Designing an antibody Fv against a LuxR-type helix-turn-helix domain

The target is a protein from Hyphomicrobiales containing a LuxR-type helix-turn-helix domain, a fold known for binding DNA. The site is a short loop and the helix that follows it.

Target sequence: MDATELTALTLFANGRSADEIAQTLSLSKSMVQHHLRVATRKLGGRNRVHAVAIAVETGLIKPARGERA

Starting Fv: VH: QVQLQESGPELVKPGASVKISCKASGYSFTDQEFSWVKQSNGKSLEWIGIIFPDDDYANYNQKFKGKATLTVDQASSTAYMQLNSLTSEDSAVYYCVRNNKKDGGLLYWGQGTTLTVSS VL: DIVLTQSPSSIYASLGERVTLTCKASQDVSRFVNWFQQKPGKSPKTLIYRSSILADGVPSRFSGGGSGQDYSLTISSLEFEDIGIYYCLQYDDYPWTFGGGTRLEIK

Structure prediction before any mutation:
């Protein structure tokens, strides 16, 4: 998994929208969707939610706690 | 130099299908993304969709879902677009367009394939 | 879908004149704008990507700019070979969409 894919997945896991990820990484929204799809495939996830679960379980990412609900 | 070579002009009957090819050279094929674009009779250009050769994932403009099917063949470095159930409204010039994650956008255009659908 | 509105629809200008074309997006496209030229009977040629980066082999008299919803293409000194139609494209979000074009003619 390359650094951009990992960073995009980490932001997604922390509850960021595609718009927020795009702005943070200076990528187009279409490119953000591509990176998240490739990260999901490389992790063997059935979808992005499953990819996040795999990444957390294996210690690849550590989501931050939300400050309020 | 030309790095995308599309297949030649097509004259087909309504109801038929056609498969347009786009041979790429000079780059790692899996680092490329291929878009297809329709240009008809002085009208604005329309993006049909994009395909990613590394995993065969395609994203379609909703307008062309069911009309167009995008595929790639890594062994021959060739992208394909199949158009189904042709009508006269499908008569246009079709471009394959190479884009790259690093370069962005629709940077390199094929020479175009003219499709004429007539009875 | 993101709508791109190009203006003016036609330009008649003299050799050596500075020419500016505009492209307005219906929403912020974060500079993911491409400009390309199409000469009669020819395939398109990309001039500018990422709103301001000149594509390889494009003369330095071409420049691009803008941000948010408002983008422009400038030809600093018009040459005869610049006759054609100029299009903008946004590639920020799917579906990718094109402007209607600006026709450039020389007086």
């Amino acid at each position: 998994m390359d650094a951009t894919e990992l960073t995009a997945l980490t932001l997604f896991a922390n509850g960021r929208s595609a718009d927020e990820i795009a702005q943070t990484l200076s990528l187009s929204k279409s490119m953000v969707q591509h990176h998240l799809r490739v990260a999901t495939r490389k992790l063997g996830g059935r979808n992005r939610v499953h990819a996040v679960a795999i990444a957390v379980e294996t210690g690849l990412i550590k989501p931050a706690r939300g400050e309020r609900a | 130099q030309v790095q995308l070579q599309e297949s030649g002009p097509e004259l087909v009957k309504p109801g038929a299908s056609v498969k347009i090819s786009c041979k790429a050279s000079g780059y790692s094929f899996t680092d490329q993304e291929f878009s297809w674009v329709k240009q008809s009779n002085g009208k604005s250009l329309e993006w049909i969709g994009i395909i990613f050769p590394d995993d065969d994932y395609a994203n379609y403009n909703q307008k062309f879902k069911g009309k167009a099917t995008l595929t790639v063949d890594q062994a021959s470095s060739t992208a394909y677009m199949q158009l189904n159930s042709l009508t006269s409204e499908d008569s246009a010039v079709y471009y394959c367009v190479r884009n790259n994650k690093k370069d962005g956008g629709l940077l390199y255009w094929g020479q175009g394939t003219t499709l004429t659908v007539s009875s | 879908d993101i709508v791109l509105t190009q203006s003016p629809s036609s330009i008649y200008a003299s050799l050596g004149e500075r020419v500016t074309l505009t492209c307005k997006a219906s929403q912020d496209v974060s500079r993911f704008v491409n400009w390309f030229q199409q000469k009669p009977g020819k395939s398109p040629k990309t001039l500018i990507y990422r709103s301001s980066i000149l594509a390889d082999g494009v003369p330095s008299r071409f420049s691009g700019g803008g941000s948010g919803q408002d983008y422009s293409l400038t030809i600093s000194s018009l040459e005869f070979e610049d006759i054609g139609i100029y299009y903008c494209l946004q590639y920020d979000d799917y579906p990718w969409t094109f402007g209607g074009g600006t026709r450039l003619e020389i007086k």

All structures and binding effects here are computational predictions, with no experimental measurements behind them. Numbering runs sequentially along each chain, without an antibody scheme. Binder residues are marked VH or VL, and unmarked residues are the target's.

Initially, in CDR-H2, VH F52 rests against H34, VH Y57 against R37, and VH D55 forms salt bridges with R37 and R41. VL F32 in CDR-L1 covers L27 and S28. In CDR-L3, VL D92 pairs backbone to backbone with K29 and S30 and forms a salt bridge with K29, with VL Y91, VL D93 and VL Y94 alongside. Each variant is compared with the parent sequence, the best design so far.

What happens with VH E33Q in CDR-H1 and VH F52W and VH D54E in CDR-H2? The combination is predicted to be advantageous and becomes the parent sequence. The larger ring of VH W52 reaches M31 as well as H34. Where the aspartate only grazed R41, VH E54 hydrogen-bonds to H34 and packs against V38, though it nears the like-charged E5. VH Q33 has no lasting contact, and VH D55 loses its bridge to R41. Added reach may explain the gain, but no single mutation can be credited.

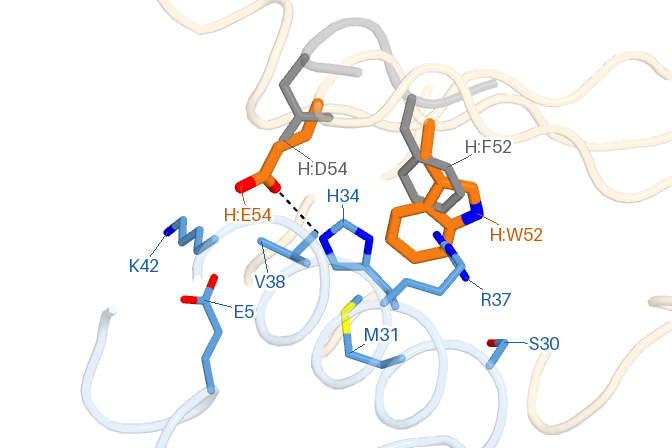
VH D54E and VH F52W near M31, H34, R37 and V38, with old side chains gray, new ones orange and target residues blue. Here and below, any dashes link polar atoms that lie close in one sampled model; the text goes by what most predictions agree on, which may be fewer bonds.

How does VL W96F in CDR-L3 fare? It ranks higher and is carried forward. The tryptophan hardly reached S30, whereas the phenylalanine packs against it, and the VL Y91 backbone regains a hydrogen bond to S30. The smaller ring probably lets the loop settle closer.

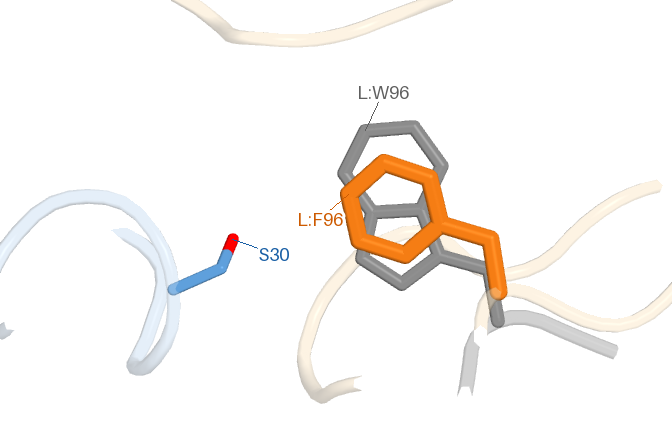
VL W96F beside S30.

What about VH N99G in CDR-H3 with VL Y94R? The pair is expected to enhance affinity, and both enter the parent sequence. VH position 99 has no stable contact either way. The tyrosine only leaned on S30, while VL R94, a long hydrogen-bond donor, also bonds to its side chain and backbone. That may outweigh losing the VL Y91 bond and VH W52's contact with M31, although the glycine could contribute too.

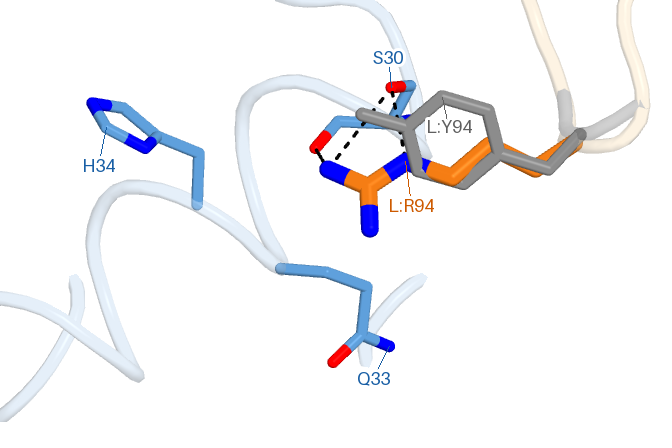
VL Y94R near S30, Q33 and H34.

What follows from VH K101G, VL R50W and VL D92F? They are predicted to be severely damaging, so the parent sequence stays. No reliable binding pose emerges. VH K101 and VL R50 only brushed the target, which makes VL D92 the likeliest loss, since phenylalanine cannot pair with the charge of K29.

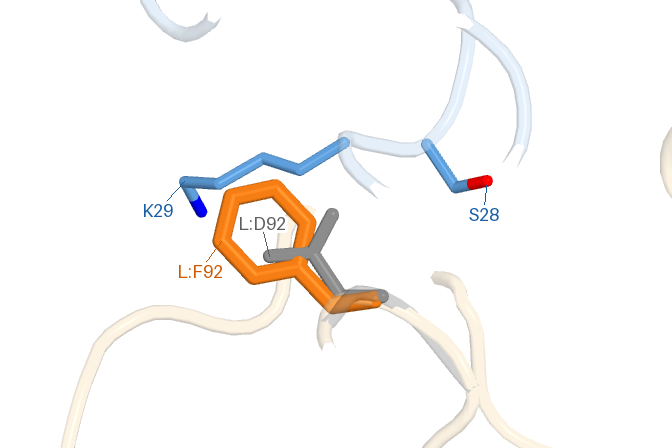
VL D92F near S28 and K29, with the variant laid onto the parent's pose.

How do VH D55S, VH Y57F and VH K102E compare? This variant ranks far lower and is dropped, with no trustworthy placement on the target. Serine removes the charge that engaged R37 and R41, phenylalanine removes a hydroxyl from the ring against R37, and glutamate reverses a charge near L27 and M31. The lost salt bridges are a plausible cause, though untested alone.

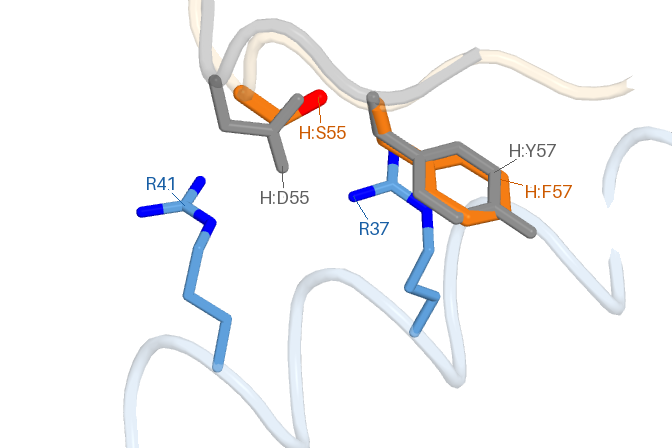
VH D55S and VH Y57F near R37 and R41, with the variant laid onto the parent's pose.

What do VL D28N and VL F32A do to CDR-L1? They are expected to reduce affinity sharply and are discarded. VL D28 had only a glancing contact with K29, which asparagine loses. Alanine scarcely reaches S28, where the ring covered both it and L27. That missing surface probably matters most, and a new salt bridge from VH E54 to K42 does not compensate.

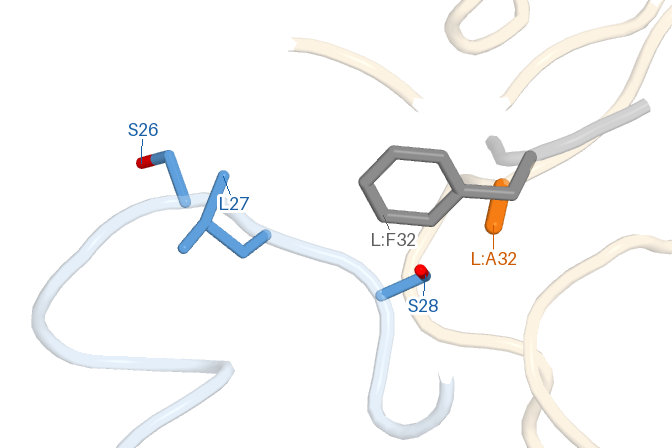
VL F32A near S26, L27 and S28.

Where does VL R94S stand on its own? It ranks lower, and arginine stays. Serine can hydrogen-bond but appears too short to reach S30, so the bonds and packing there disappear. VH D55 also loses the bridge to R41 that it had recovered in the parent sequence.

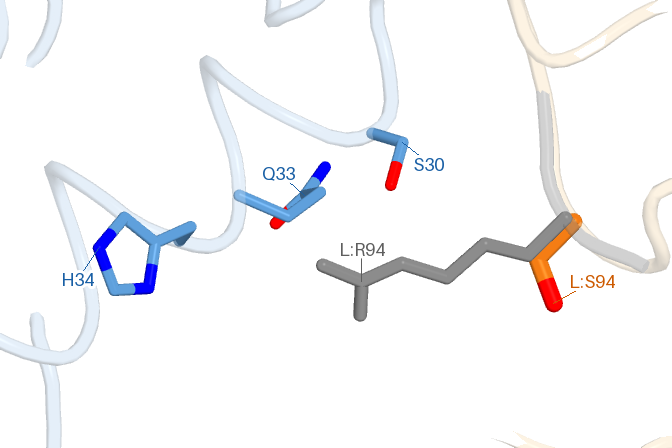
VL R94S near S30, Q33 and H34.

What is the effect of VH W52I with VL D92L? The pair is predicted to be highly damaging and is set aside. The model cannot place this Fv with confidence. Isoleucine lacks the ring and NH group with which VH W52 packs on and now hydrogen-bonds to H34, while leucine offers K29 no charge. Either loss could be responsible.

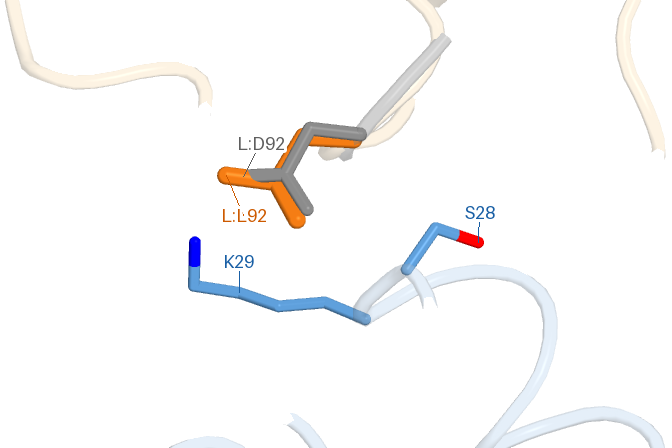
VL D92L near S28 and K29, with the variant laid onto the parent's pose.

And VH W52H, VH D55Q and VL R94W together? A far lower ranking leaves the parent sequence in place. Without a dependable pose, the reasons must be inferred from the old contacts: the ring at H34 shrinks, the charge facing R37 and R41 vanishes, and a rigid ring replaces the flexible donor at S30.

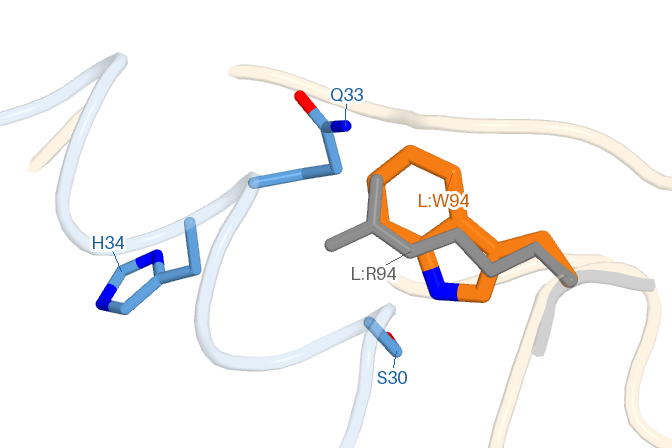
VL R94W near S30, Q33 and H34, with the variant laid onto the parent's pose.

What comes of VH D55E, VL F32W and VL R94M? These are expected to reduce affinity and are not kept. The pose shifts, and VH E55 packs against H34 and V38 instead of forming salt bridges with the arginines, while VH E54 loses its own bridge to R41. VL W32 still covers L27 and S28, and VL M94 touches S30 without hydrogen bonds. Preserving a charge evidently need not preserve its pairing.

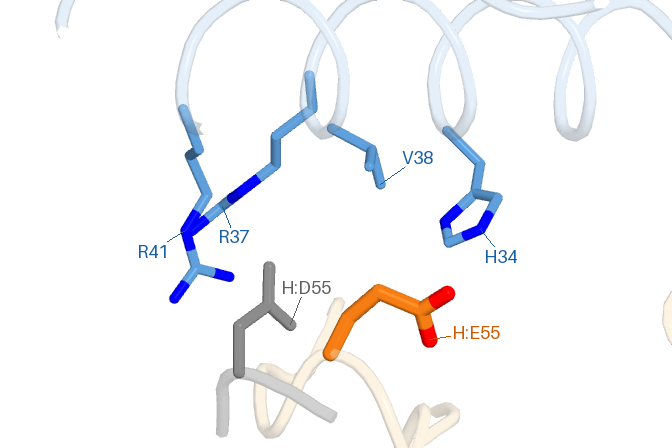
VH D55E near H34, R37, V38 and R41.

How does the Fv respond to VH G104H, VL D92E and VL F96L? The variant ranks much lower and is rejected. VH H104 gains a hydrogen bond to S30 and packs on M31, which glycine barely met, but VL L96 loses contact with S30. VL E92 keeps the backbone pairing, yet approaches the like-charged D19 and cedes the K29 salt bridge to VL D93. The longer acid may put its charge in the wrong place.

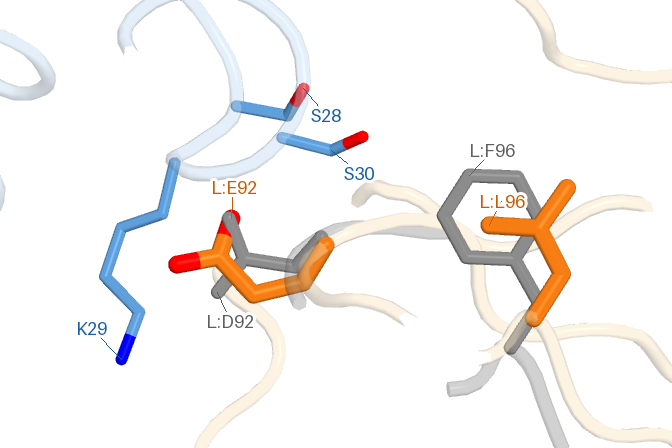
VL D92E and VL F96L near S28, K29 and S30.

What does VL D92P do alone? It is predicted to be very damaging, so aspartate remains. The Fv adopts a different pose, with the proline against G44 and R46. Proline has neither a charge nor a backbone NH, and it restricts loop shape, which probably undoes the pairing with K29 and S30.

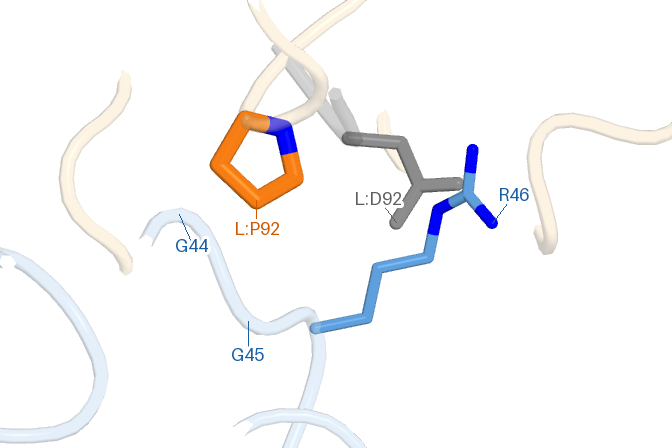
VL D92P near G44, G45 and R46, with the parent laid onto the new pose.

What of VH D103T with VL Y91P? Affinity is expected to fall steeply, and neither is retained. Both original residues were marginal at the interface, near S28, so their direct contacts explain little. Elsewhere, both salt bridges to R41 and VL R94's bond to the S30 backbone disappear. Proline may distort CDR-L3, though the threonine cannot be cleared.

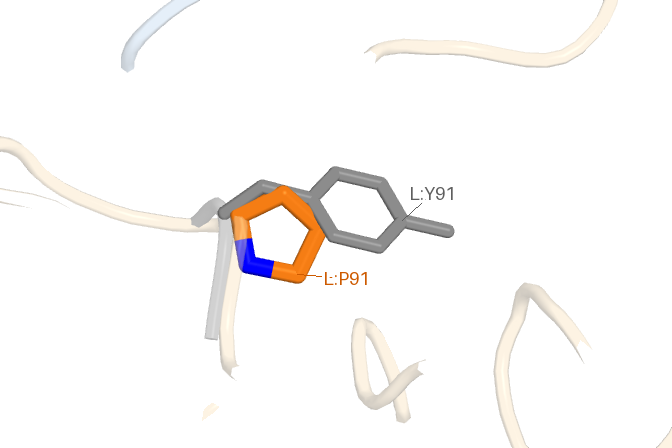
VL Y91P, with no target residue close enough to be drawn.

How do VH W52H and VL D92Q fare as a pair? They rank lower, leaving the parent sequence unchanged. Histidine still packs on H34 but makes no hydrogen bond to it. Neutral VL Q92 preserves the backbone pairing, while the K29 salt bridge passes to VL D93. The VH E54 bridge to R41 and the VL R94 bond to the S30 backbone are lost, suggesting a looser fit overall.

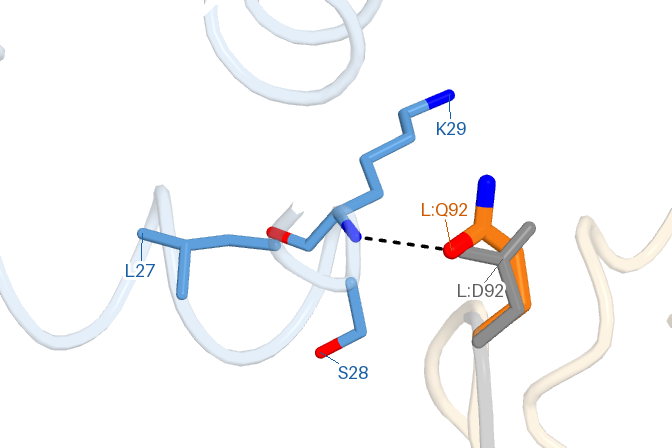
VL D92Q near L27, S28 and K29.

What results from VH K101N, VL F32G and VL D92G? The set is predicted to be strongly damaging and goes no further. No convincing complex forms in the model. VH K101 hardly met M31, but the glycines remove the ring over L27 and S28 and the acid facing K29, and may also loosen both VL loops.

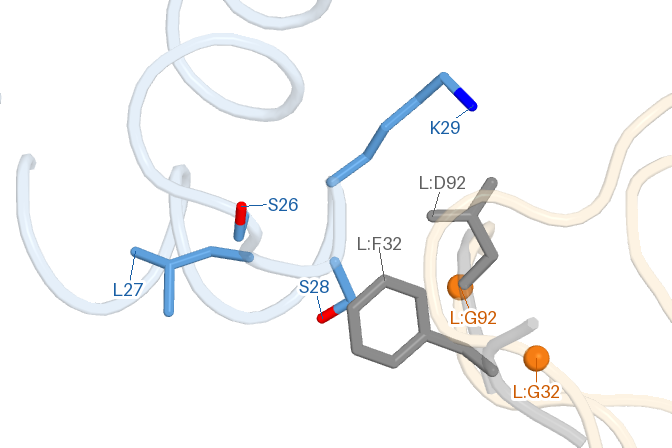
VL D92G and VL F32G near S26, L27, S28 and K29, with the variant laid onto the parent's pose.

How does VL R94N compare? It is expected to reduce affinity and is not adopted. Like serine, asparagine has no sustained contact with the target, and VH D55 again loses its bridge to R41. Polarity without arginine's reach seems insufficient at S30.

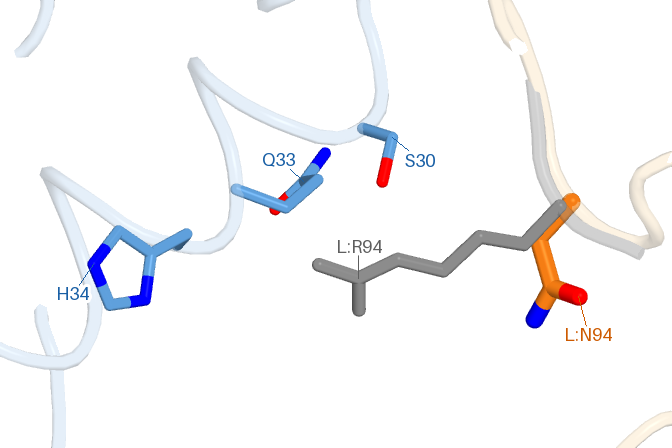
VL R94N near S30, Q33 and H34.

What happens with VH E54W and VL F32G? The variant ranks far lower and is discarded, having no credible pose. Tryptophan replaces the acid paired with R41, and glycine leaves L27 and S28 uncovered. Either could explain the result.

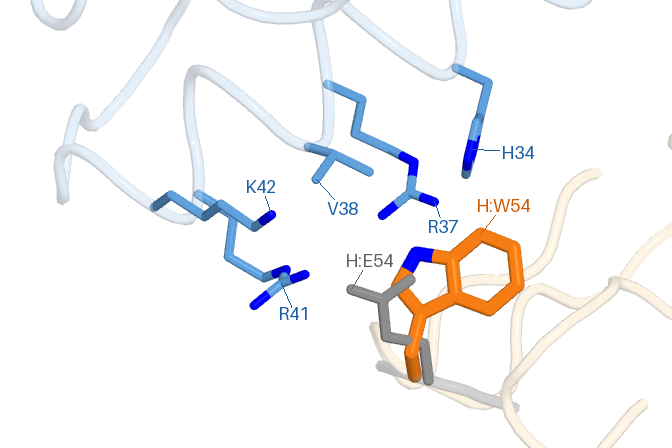
VH E54W near H34, R37, V38, R41 and K42, with the variant laid onto the parent's pose.

The best design carries VH E33Q, VH F52W, VH D54E, VH N99G, VL Y94R and VL W96F. It ranks far higher than the starting Fv, and its interface is predicted with confidence.

Final Fv: VH: QVQLQESGPELVKPGASVKISCKASGYSFTDQQFSWVKQSNGKSLEWIGIIWPEDDYANYNQKFKGKATLTVDQASSTAYMQLNSLTSEDSAVYYCVRGNKKDGGLLYWGQGTTLTVSS VL: DIVLTQSPSSIYASLGERVTLTCKASQDVSRFVNWFQQKPGKSPKTLIYRSSILADGVPSRFSGGGSGQDYSLTISSLEFEDIGIYYCLQYDDRPFTFGGGTRLEIK

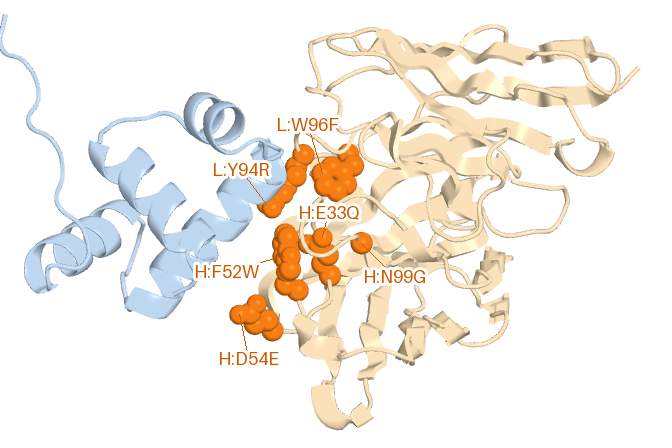
The final complex, with the target pale blue, the binder pale orange and side chains that differ from the start as orange spheres.

The predictions favor a binder that holds the helix with CDR-H2 and the stretch from L27 to S30 with VL. On the helix, they favor tryptophan at VH 52 for H34, glutamate at VH 54 for R41, aspartate at VH 55 for R37 and R41, and tyrosine at VH 57 against R37. In VL, they favor an aromatic ring at 32 over L27 and S28, aspartate at 92 for K29, and arginine at 94 with phenylalanine at 96 around S30. The evidence is cleanest at VL 92, 94 and 96, which were each changed alone.

The predictions disfavor proline in this part of CDR-L3 and short polar side chains at VL 94. With less certainty, since the mutations came in groups, they also disfavor stripping away the ring at VL 32, shrinking VH W52, removing the acids that face the target's basic residues, or lengthening VH D55 or VL D92 even with the charge preserved.